The binder covers a surface of an archaeal RNA 2',3'-cyclic phosphodiesterase made of strands and their flanking loops, where aromatic, aliphatic and charged side chains lie together.

Target sequence: MRVFIAMDIKSNAIKDNIIKKQKDILANINAKPIKAEQLHFTLMFLGEISDAMLESIKEKLNEIKFKPINVKYKGVGAFPNTRSARIIWIGVDEESSKELKKIAKMIEDKLASLGFTTDKEFTPHITILRVKNKVNCNNIISDEEFGEEILDEIKVKKSELRPSGPVYSDLFTIHAS

Starting design, a helical minibinder of 65 residues: QELDFDEFQELFDAFMKKNRSKLSNAQWEFGEQYLLELLEKADKDGSGTVSFDEFLEFAREVLEN

A model of the two together, with the target as the first chain:
């Protein structure tokens, strides 16, 4: 099964602000919006794994202890770059970024013995639009704020990639303490 | 030459696994987006297939971005 580790956006008010932003961008750019219920931070991609490996991952992740984090959603950016964007995302402020990087590092450290690694230059972000053909999006880059909330759950998710889009299901949840 | 949906996803998963240490999260997201676009194309044109040349272009785009 294809698996990734994530933190979901919880606030409906923040999701509504993101949906408004998606609509503004879609007025001028041919892209696919991420559904509100699928908005998340990806902390680590695990790829295709066996059921036995999933059980080993759950055991390691149960050792993680983390406190609830305050996340302030801020900024609009693009990957790989703004001149030739494929993914448009919203970011977080500097303090929220530090906290998300700490959580991602804890996960990487726990799963390193199982052969999983993370990108050293982890940029916490929420993908909001997938652009079909590379596009210049320099004019949408901003420091706009989308709200603030406390996040307290790390989720292990199954991903099924279908012609109609991705389908996610939750396999396991780690709660903050 | 022509890969059905399952064959293409197996190649995708093998490629991503083989290159895991070389791929950032951004490249991983780009790869999944590209796969979804190819699956959508194959579904909409009624073929239910993706060519091996399209897989090679996918692989090149993921590694170069």
């Amino acid at each position: 099964m294809r698996v990734f580790i994530a933190m979901d956006i919880k606030s409906n008010a923040i999701k509504d602000n993101i949906i408004k932003k998606q609509k503004d961008i879609l007025a001028n750019i041919n892209a696919k919006p991420i559904k509100a219920e699928q908005l998340h931070f990806t902390l680590m991609f695990l790829g295709e794994i066996s059921d036995a490996m999933l059980e080993s991952i759950k055991e390691k992740l149960n050792e993680i202890k983390f406190k609830p984090i305050n996340v302030k959603y801020k900024g609009v950016g693009a990957f790989p770059n703004t001149r030739s964007a494929r993914i448009i995302w919203i970011g977080v402020d500097e303090e929220s970024s530090k906290e998300l990087k700490k959580i991602a590092k804890m996960i990487e450290d726990k799963l390193a013995s199982l052969g999983f690694t993370t990108d050293k230059e982890f940029t916490p972000h929420i993908t909001i639009l997938r652009v079909k053909n590379k596009v210049n999006c320099n004019n949408i880059i901003s420091d706009e704020e989308f709200g603030e909330e406390i996040l307290d759950e790390i989720k292990v998710k199954k991903s099924e990639l279908r012609p109609s889009g991705p389908v996610y299901s939750d396999l396991f949840t780690i709660h903050a303490s | 030459q022509e890969l059905d949906f399952d064959e293409f996803q197996e190649l995708f998963d093998a490629f991503m696994k083989k290159n895991r240490s070389k791929l950032s999260n951004a490249q991983w997201e780009f790869g999944e987006q590209y796969l979804l676009e190819l699956l959508e194309k194959a579904d909409k044109d009624g073929s239910g297939t993706v060519s091996f040349d399209e897989f090679l272009e996918f692989a090149r785009e993921v590694l170069e971005n």

All structures and changes in binding here come from computational prediction rather than experiment. Each candidate carries substitutions in the template, the best binder design so far.

The first candidate is p.Trp28Tyr+p.Glu29Phe. In the binder's second helix, Trp28 rests on target Phe45 and Gly47, while Glu29 touches Phe45 and hydrogen-bonds to target His125 and Thr127. Checked in silico, it looks like a downgrade, with no reliable pose. Phenylalanine cannot make those hydrogen bonds, though the smaller ring at 28 may also matter.

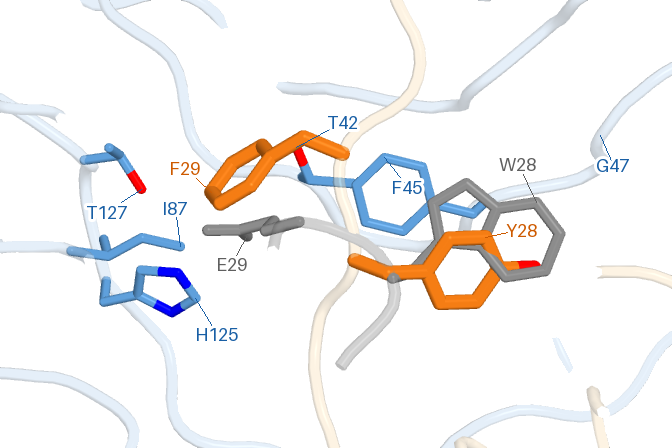
Substitutions p.Trp28Tyr+p.Glu29Phe laid onto the template's pose near target Phe45, His125 and Thr127, with old side chains gray, new ones orange and target residues blue. The close-ups each come from a single predicted structure, whose polar contacts are dashed; some don't hold up in repeat predictions, and the text doesn't count them.

In p.Ala26Phe, the replaced second-helix alanine touches only target Phe79. Predicted affinity improves greatly, and this becomes the template. The new ring contacts target Phe79, Trp89, Thr123 and His125, probably filling an aromatic recess that a methyl group leaves mostly empty.

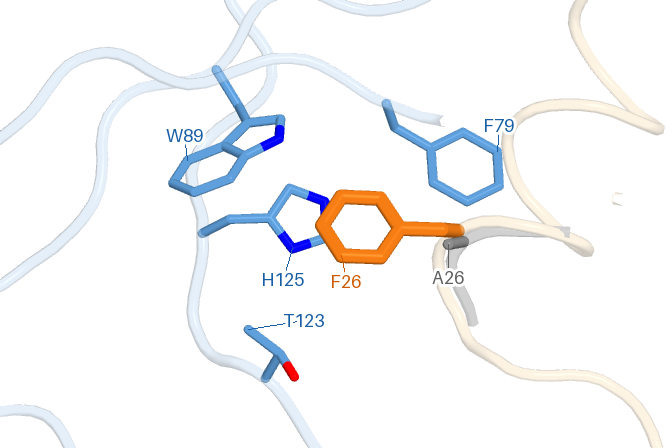
Substitution p.Ala26Phe with target Phe79, Trp89, Thr123 and His125.

Next, p.Glu29Asp shortens the binder's link to target His125 and Thr127. Against the template, it is predicted to underperform badly. No dependable pose emerges. The charge is unchanged, so reach may matter in this setting, but there are no contacts to confirm that.

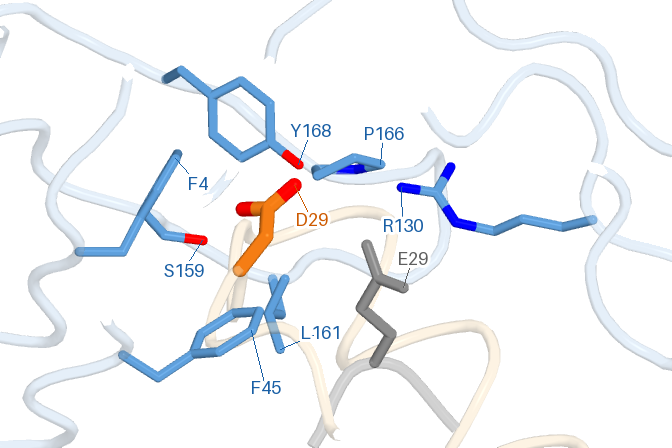
Substitution p.Glu29Asp laid onto the template's pose, with target residues including Phe45, Arg130 and Leu161.

Candidate p.Phe12Lys replaces a first-helix ring lying against target Arg2. In silico, it looks like a large downgrade. The lysine puts positive charge beside Arg2, and binder Gln9 loses its hydrogen bonds to Arg2 and the target Leu161 backbone. Repulsion and lost packing plausibly unsettle this helix.

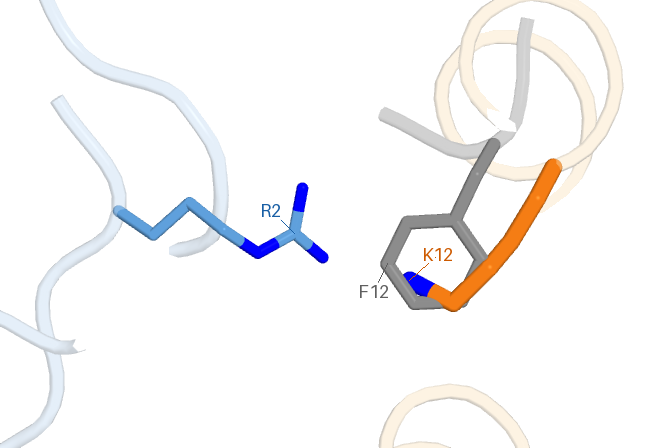
Substitution p.Phe12Lys with target Arg2.

In p.Ser24Tyr+p.Leu36Val, the binder's loop serine touches target Lys120, and its second-helix leucine meets target Leu161, Gly165 and Pro166. Modelled affinity falls sharply, and the pose is uncertain. Valine is shorter and less suited to helices, while tyrosine could crowd the loop; either could be responsible.

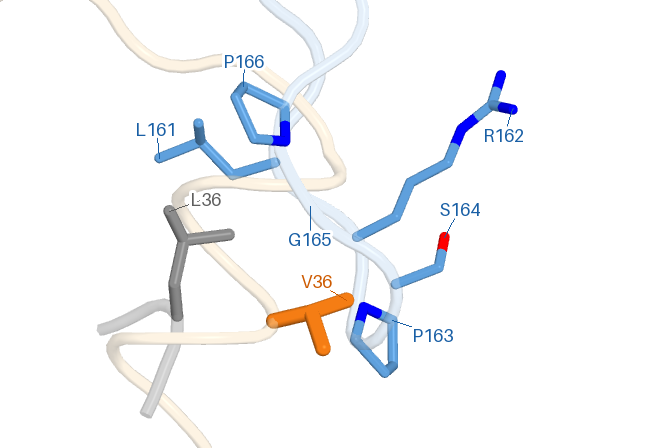
Substitution p.Leu36Val laid onto the template's pose, with target Leu161 through Pro166.

Candidate p.Asp13Thr+p.Gln33Asp alters two polar binder positions. Asp13 forms a salt bridge with target Arg2 and touches Glu48; Gln33 lies on target Arg130 and hydrogen-bonds to the backbone of Arg86 and Val131. The pair is predicted to fall far behind the template, without a convincing pose. Losing the bridge or placing an acid near backbone carbonyls might explain this.

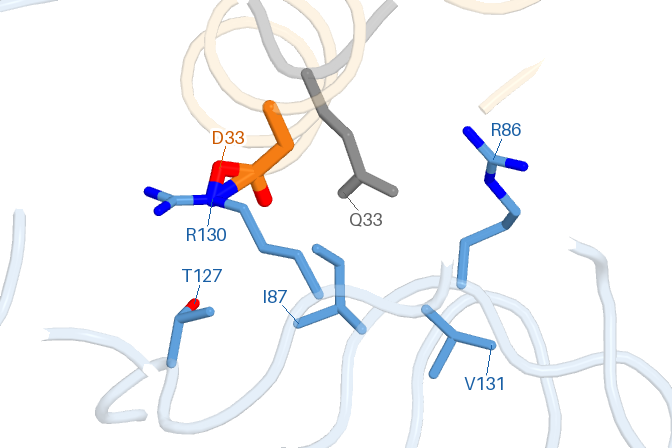
Substitution p.Gln33Asp with target Arg86, Arg130 and Val131.

With p.Glu32Lys, a second-helix side chain resting on target Leu161 reverses its charge. The computed result is a large downgrade, with no trustworthy pose. That packing alone does not explain it, although the nearby target Arg2 may disfavor a positive charge.

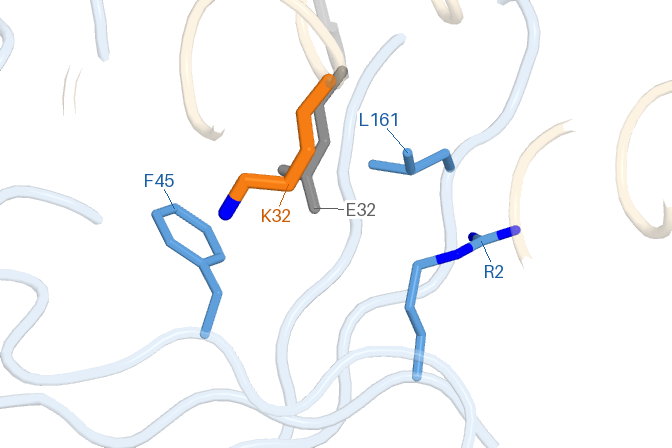
Substitution p.Glu32Lys laid onto the template's pose, with target Arg2, Phe45 and Leu161.

Candidate p.Gln33Ala+p.Leu35Ala trims the glutamine bonded to the target Arg86 and Val131 backbone, and a leucine touching target Leu161. Predicted affinity improves, and both substitutions enter the template. Binder Ala33 still meets target Arg130, while Ala35 only grazes Leu161. Binder Phe12 now reaches Leu161, and binder Phe30 reaches target Phe79. Smaller, helix-favoring residues may let the binder settle better, but neither can be credited alone.

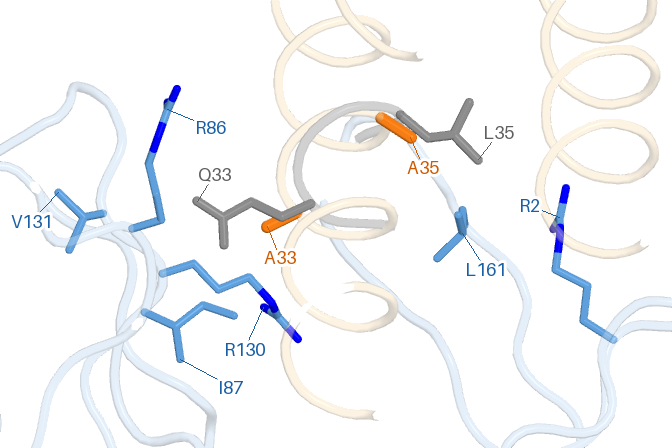
Substitutions p.Gln33Ala+p.Leu35Ala with target Arg86, Arg130, Val131 and Leu161.

In p.Glu40Gln, the original second-helix acid forms salt bridges with target Lys32 and Lys132. The candidate is predicted to roughly match the template, which stays. Glutamine merely brushes target Lys32 and Pro163, suggesting that the bridges add little.

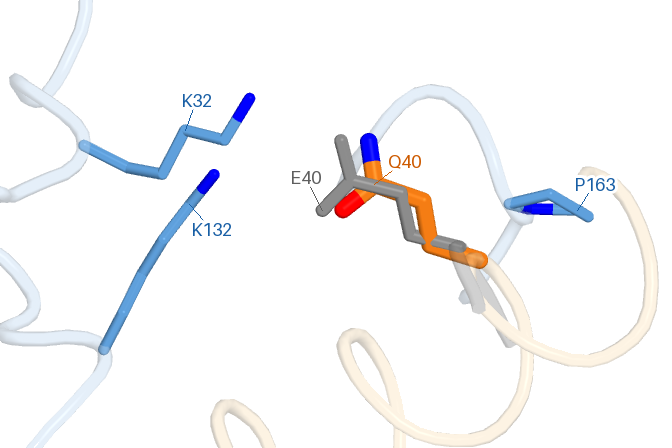
Substitution p.Glu40Gln with target Lys32, Lys132 and Pro163.

Candidate p.Ser21Arg+p.Glu29Asp changes a first-helix serine whose backbone bonds to that of target Asp119, and the glutamate bonded to target His125 and Thr127. In silico it looks like a wash, so neither is kept. Binder Arg21 adds a salt bridge to Asp119 and hydrogen bonds to target Thr117 and Thr118. Asp29 retains both hydrogen bonds but loses packing on target Phe45 and His125. Aspartate can therefore reach here, perhaps helped by the arginine or the newer template.

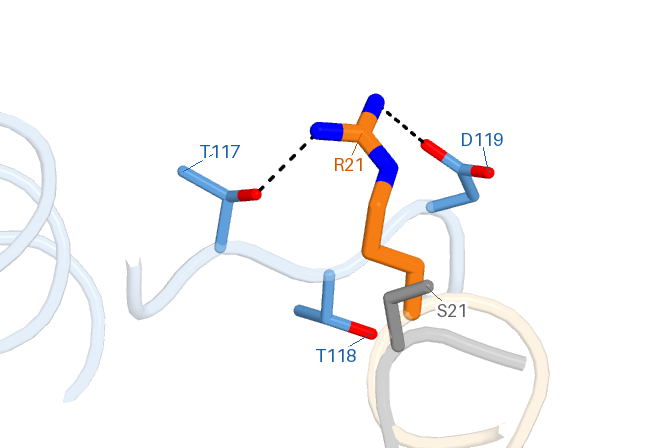
Substitution p.Ser21Arg with target Thr117, Thr118 and Asp119.

Substitution p.Glu40Arg reverses the binder charge paired with target Lys32 and Lys132. Predicted affinity is about unchanged, and the template stays. Arginine sits near both lysines without evident cost, possibly because water screens these flexible side chains.

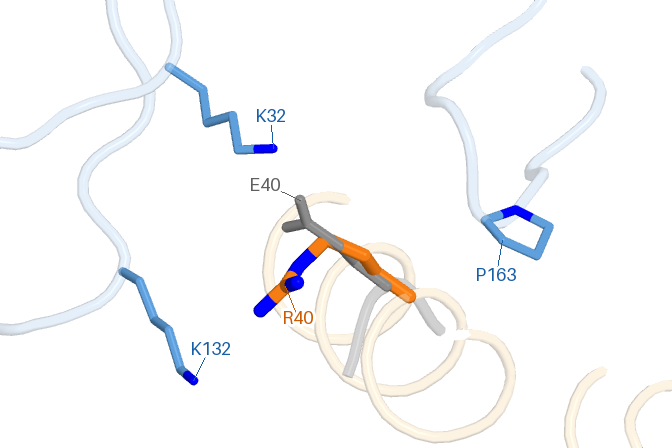
Substitution p.Glu40Arg with target Lys32, Lys132 and Pro163.

In p.Phe12Gln+p.Glu29Asp, the binder's original ring covers target Arg2 and Leu161, and its glutamate engages target Phe45, His125 and Thr127. The candidate is predicted to underperform the template. Gln12 hydrogen-bonds to Arg2 but gives up the ring's packing, and Asp29 again keeps only its hydrogen bonds. Reduced packing at either position could account for the loss.

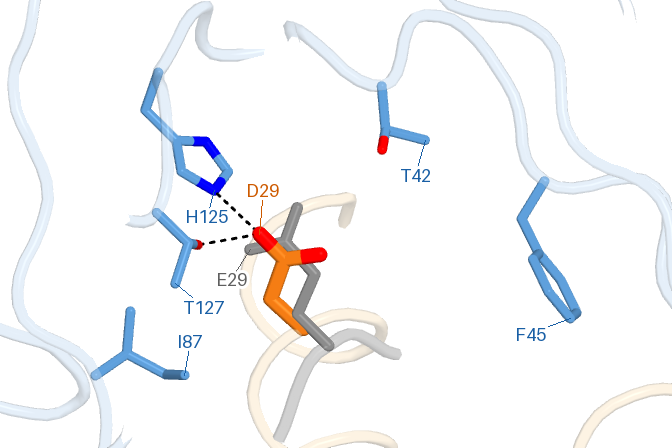
Substitution p.Glu29Asp with target Phe45, His125 and Thr127.

Candidate p.Ala33Ile+p.Glu61Ala replaces the alanine on target Arg130 and a third-helix acid bridged to target Arg86. The model indicates a downgrade. Binder Ile33 adds contact with target Ile87, Ala61 makes no steady contact, and binder Glu37 takes over the bridge. Binder Phe5 and Gln9 lose contacts with target Pro163 and Leu161, so added bulk may shift the binder, though the missing acid could also contribute.

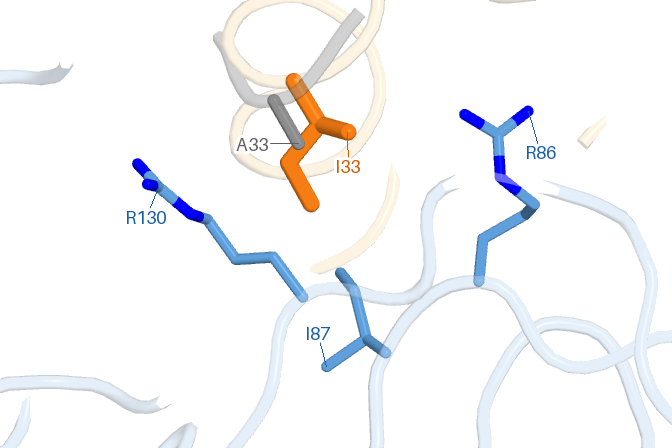
Substitution p.Ala33Ile with target Arg86, Ile87 and Arg130.

In p.Phe26Tyr+p.Glu61Tyr, the binder's phenylalanine occupies the recess by target Phe79 and Trp89, and its glutamate pairs with target Arg86. Predicted affinity drops steeply. Tyr26 retains only Phe79, while Tyr61 lies against target Arg86 and Lys134. The recess may have no room for a hydroxyl, but position 61 changes too, leaving the cause open.

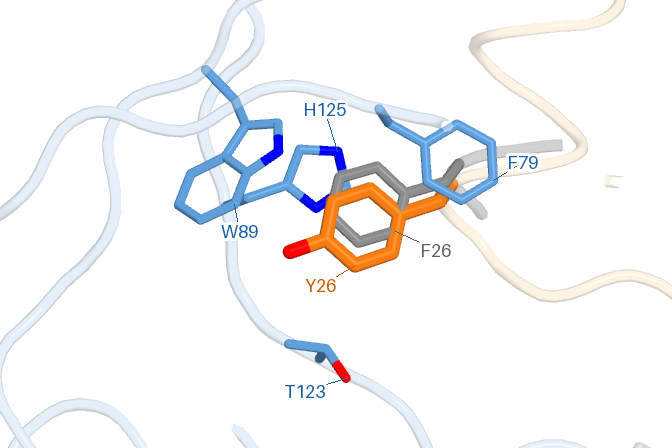
Substitution p.Phe26Tyr with target Phe79, Trp89, Thr123 and His125.

Candidate p.Glu2Arg changes a residue near the binder's N-terminus with no steady target contact. It is predicted to match the template, which stays. The arginine also lacks lasting contact, which probably explains the indifference.

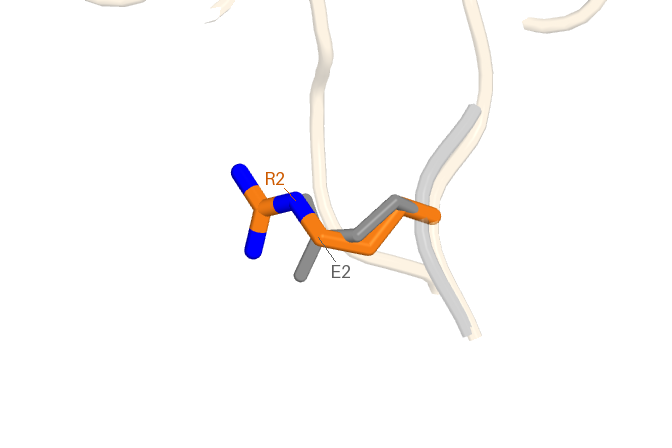
Substitution p.Glu2Arg, with no target residue close enough to draw.

The best design overall is p.Ala26Phe+p.Gln33Ala+p.Leu35Ala, with a confidently modelled interface and far better predicted binding than the start.

Final sequence: QELDFDEFQELFDAFMKKNRSKLSNFQWEFGEAYALELLEKADKDGSGTVSFDEFLEFAREVLEN

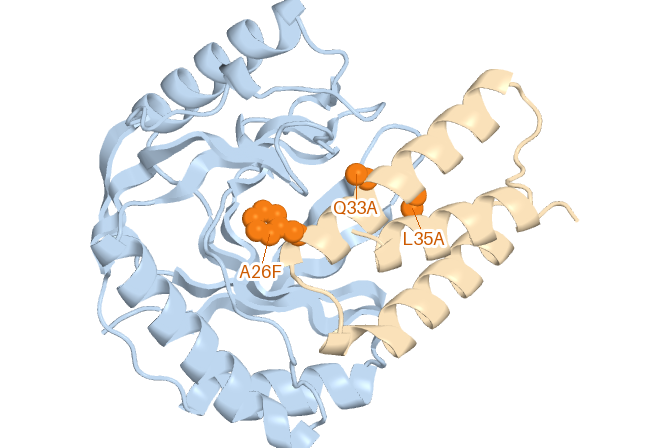
The final complex, with the target pale blue, the binder pale orange and side chains that differ from the start as orange spheres.

Above all, the predictions favor phenylalanine at binder position 26, set among target Phe79, Trp89, Thr123 and His125. They also favor phenylalanine at 12 over target Arg2 and Leu161, and alanines together at 33 and 35. Glutamate is the safest choice at 29, packing on target Phe45 while bonding to His125 and Thr127; aspartate holds level only alongside binder Arg21 on the later template. Binder Asp13, Trp28 and Leu36 seem worth keeping for their salt bridge and packing, although each is tested only in a pair.

The clearest things to avoid are lysines at binder positions 12 and 32, near target Arg2. Tyrosine at 26, bulk or an acid at 33, and removal of the acid at 61 are suspect on paired evidence only. Binder positions 2 and 40 tolerate charge reversal, so the predictions favor attention to close packing over extra salt bridges at the rim.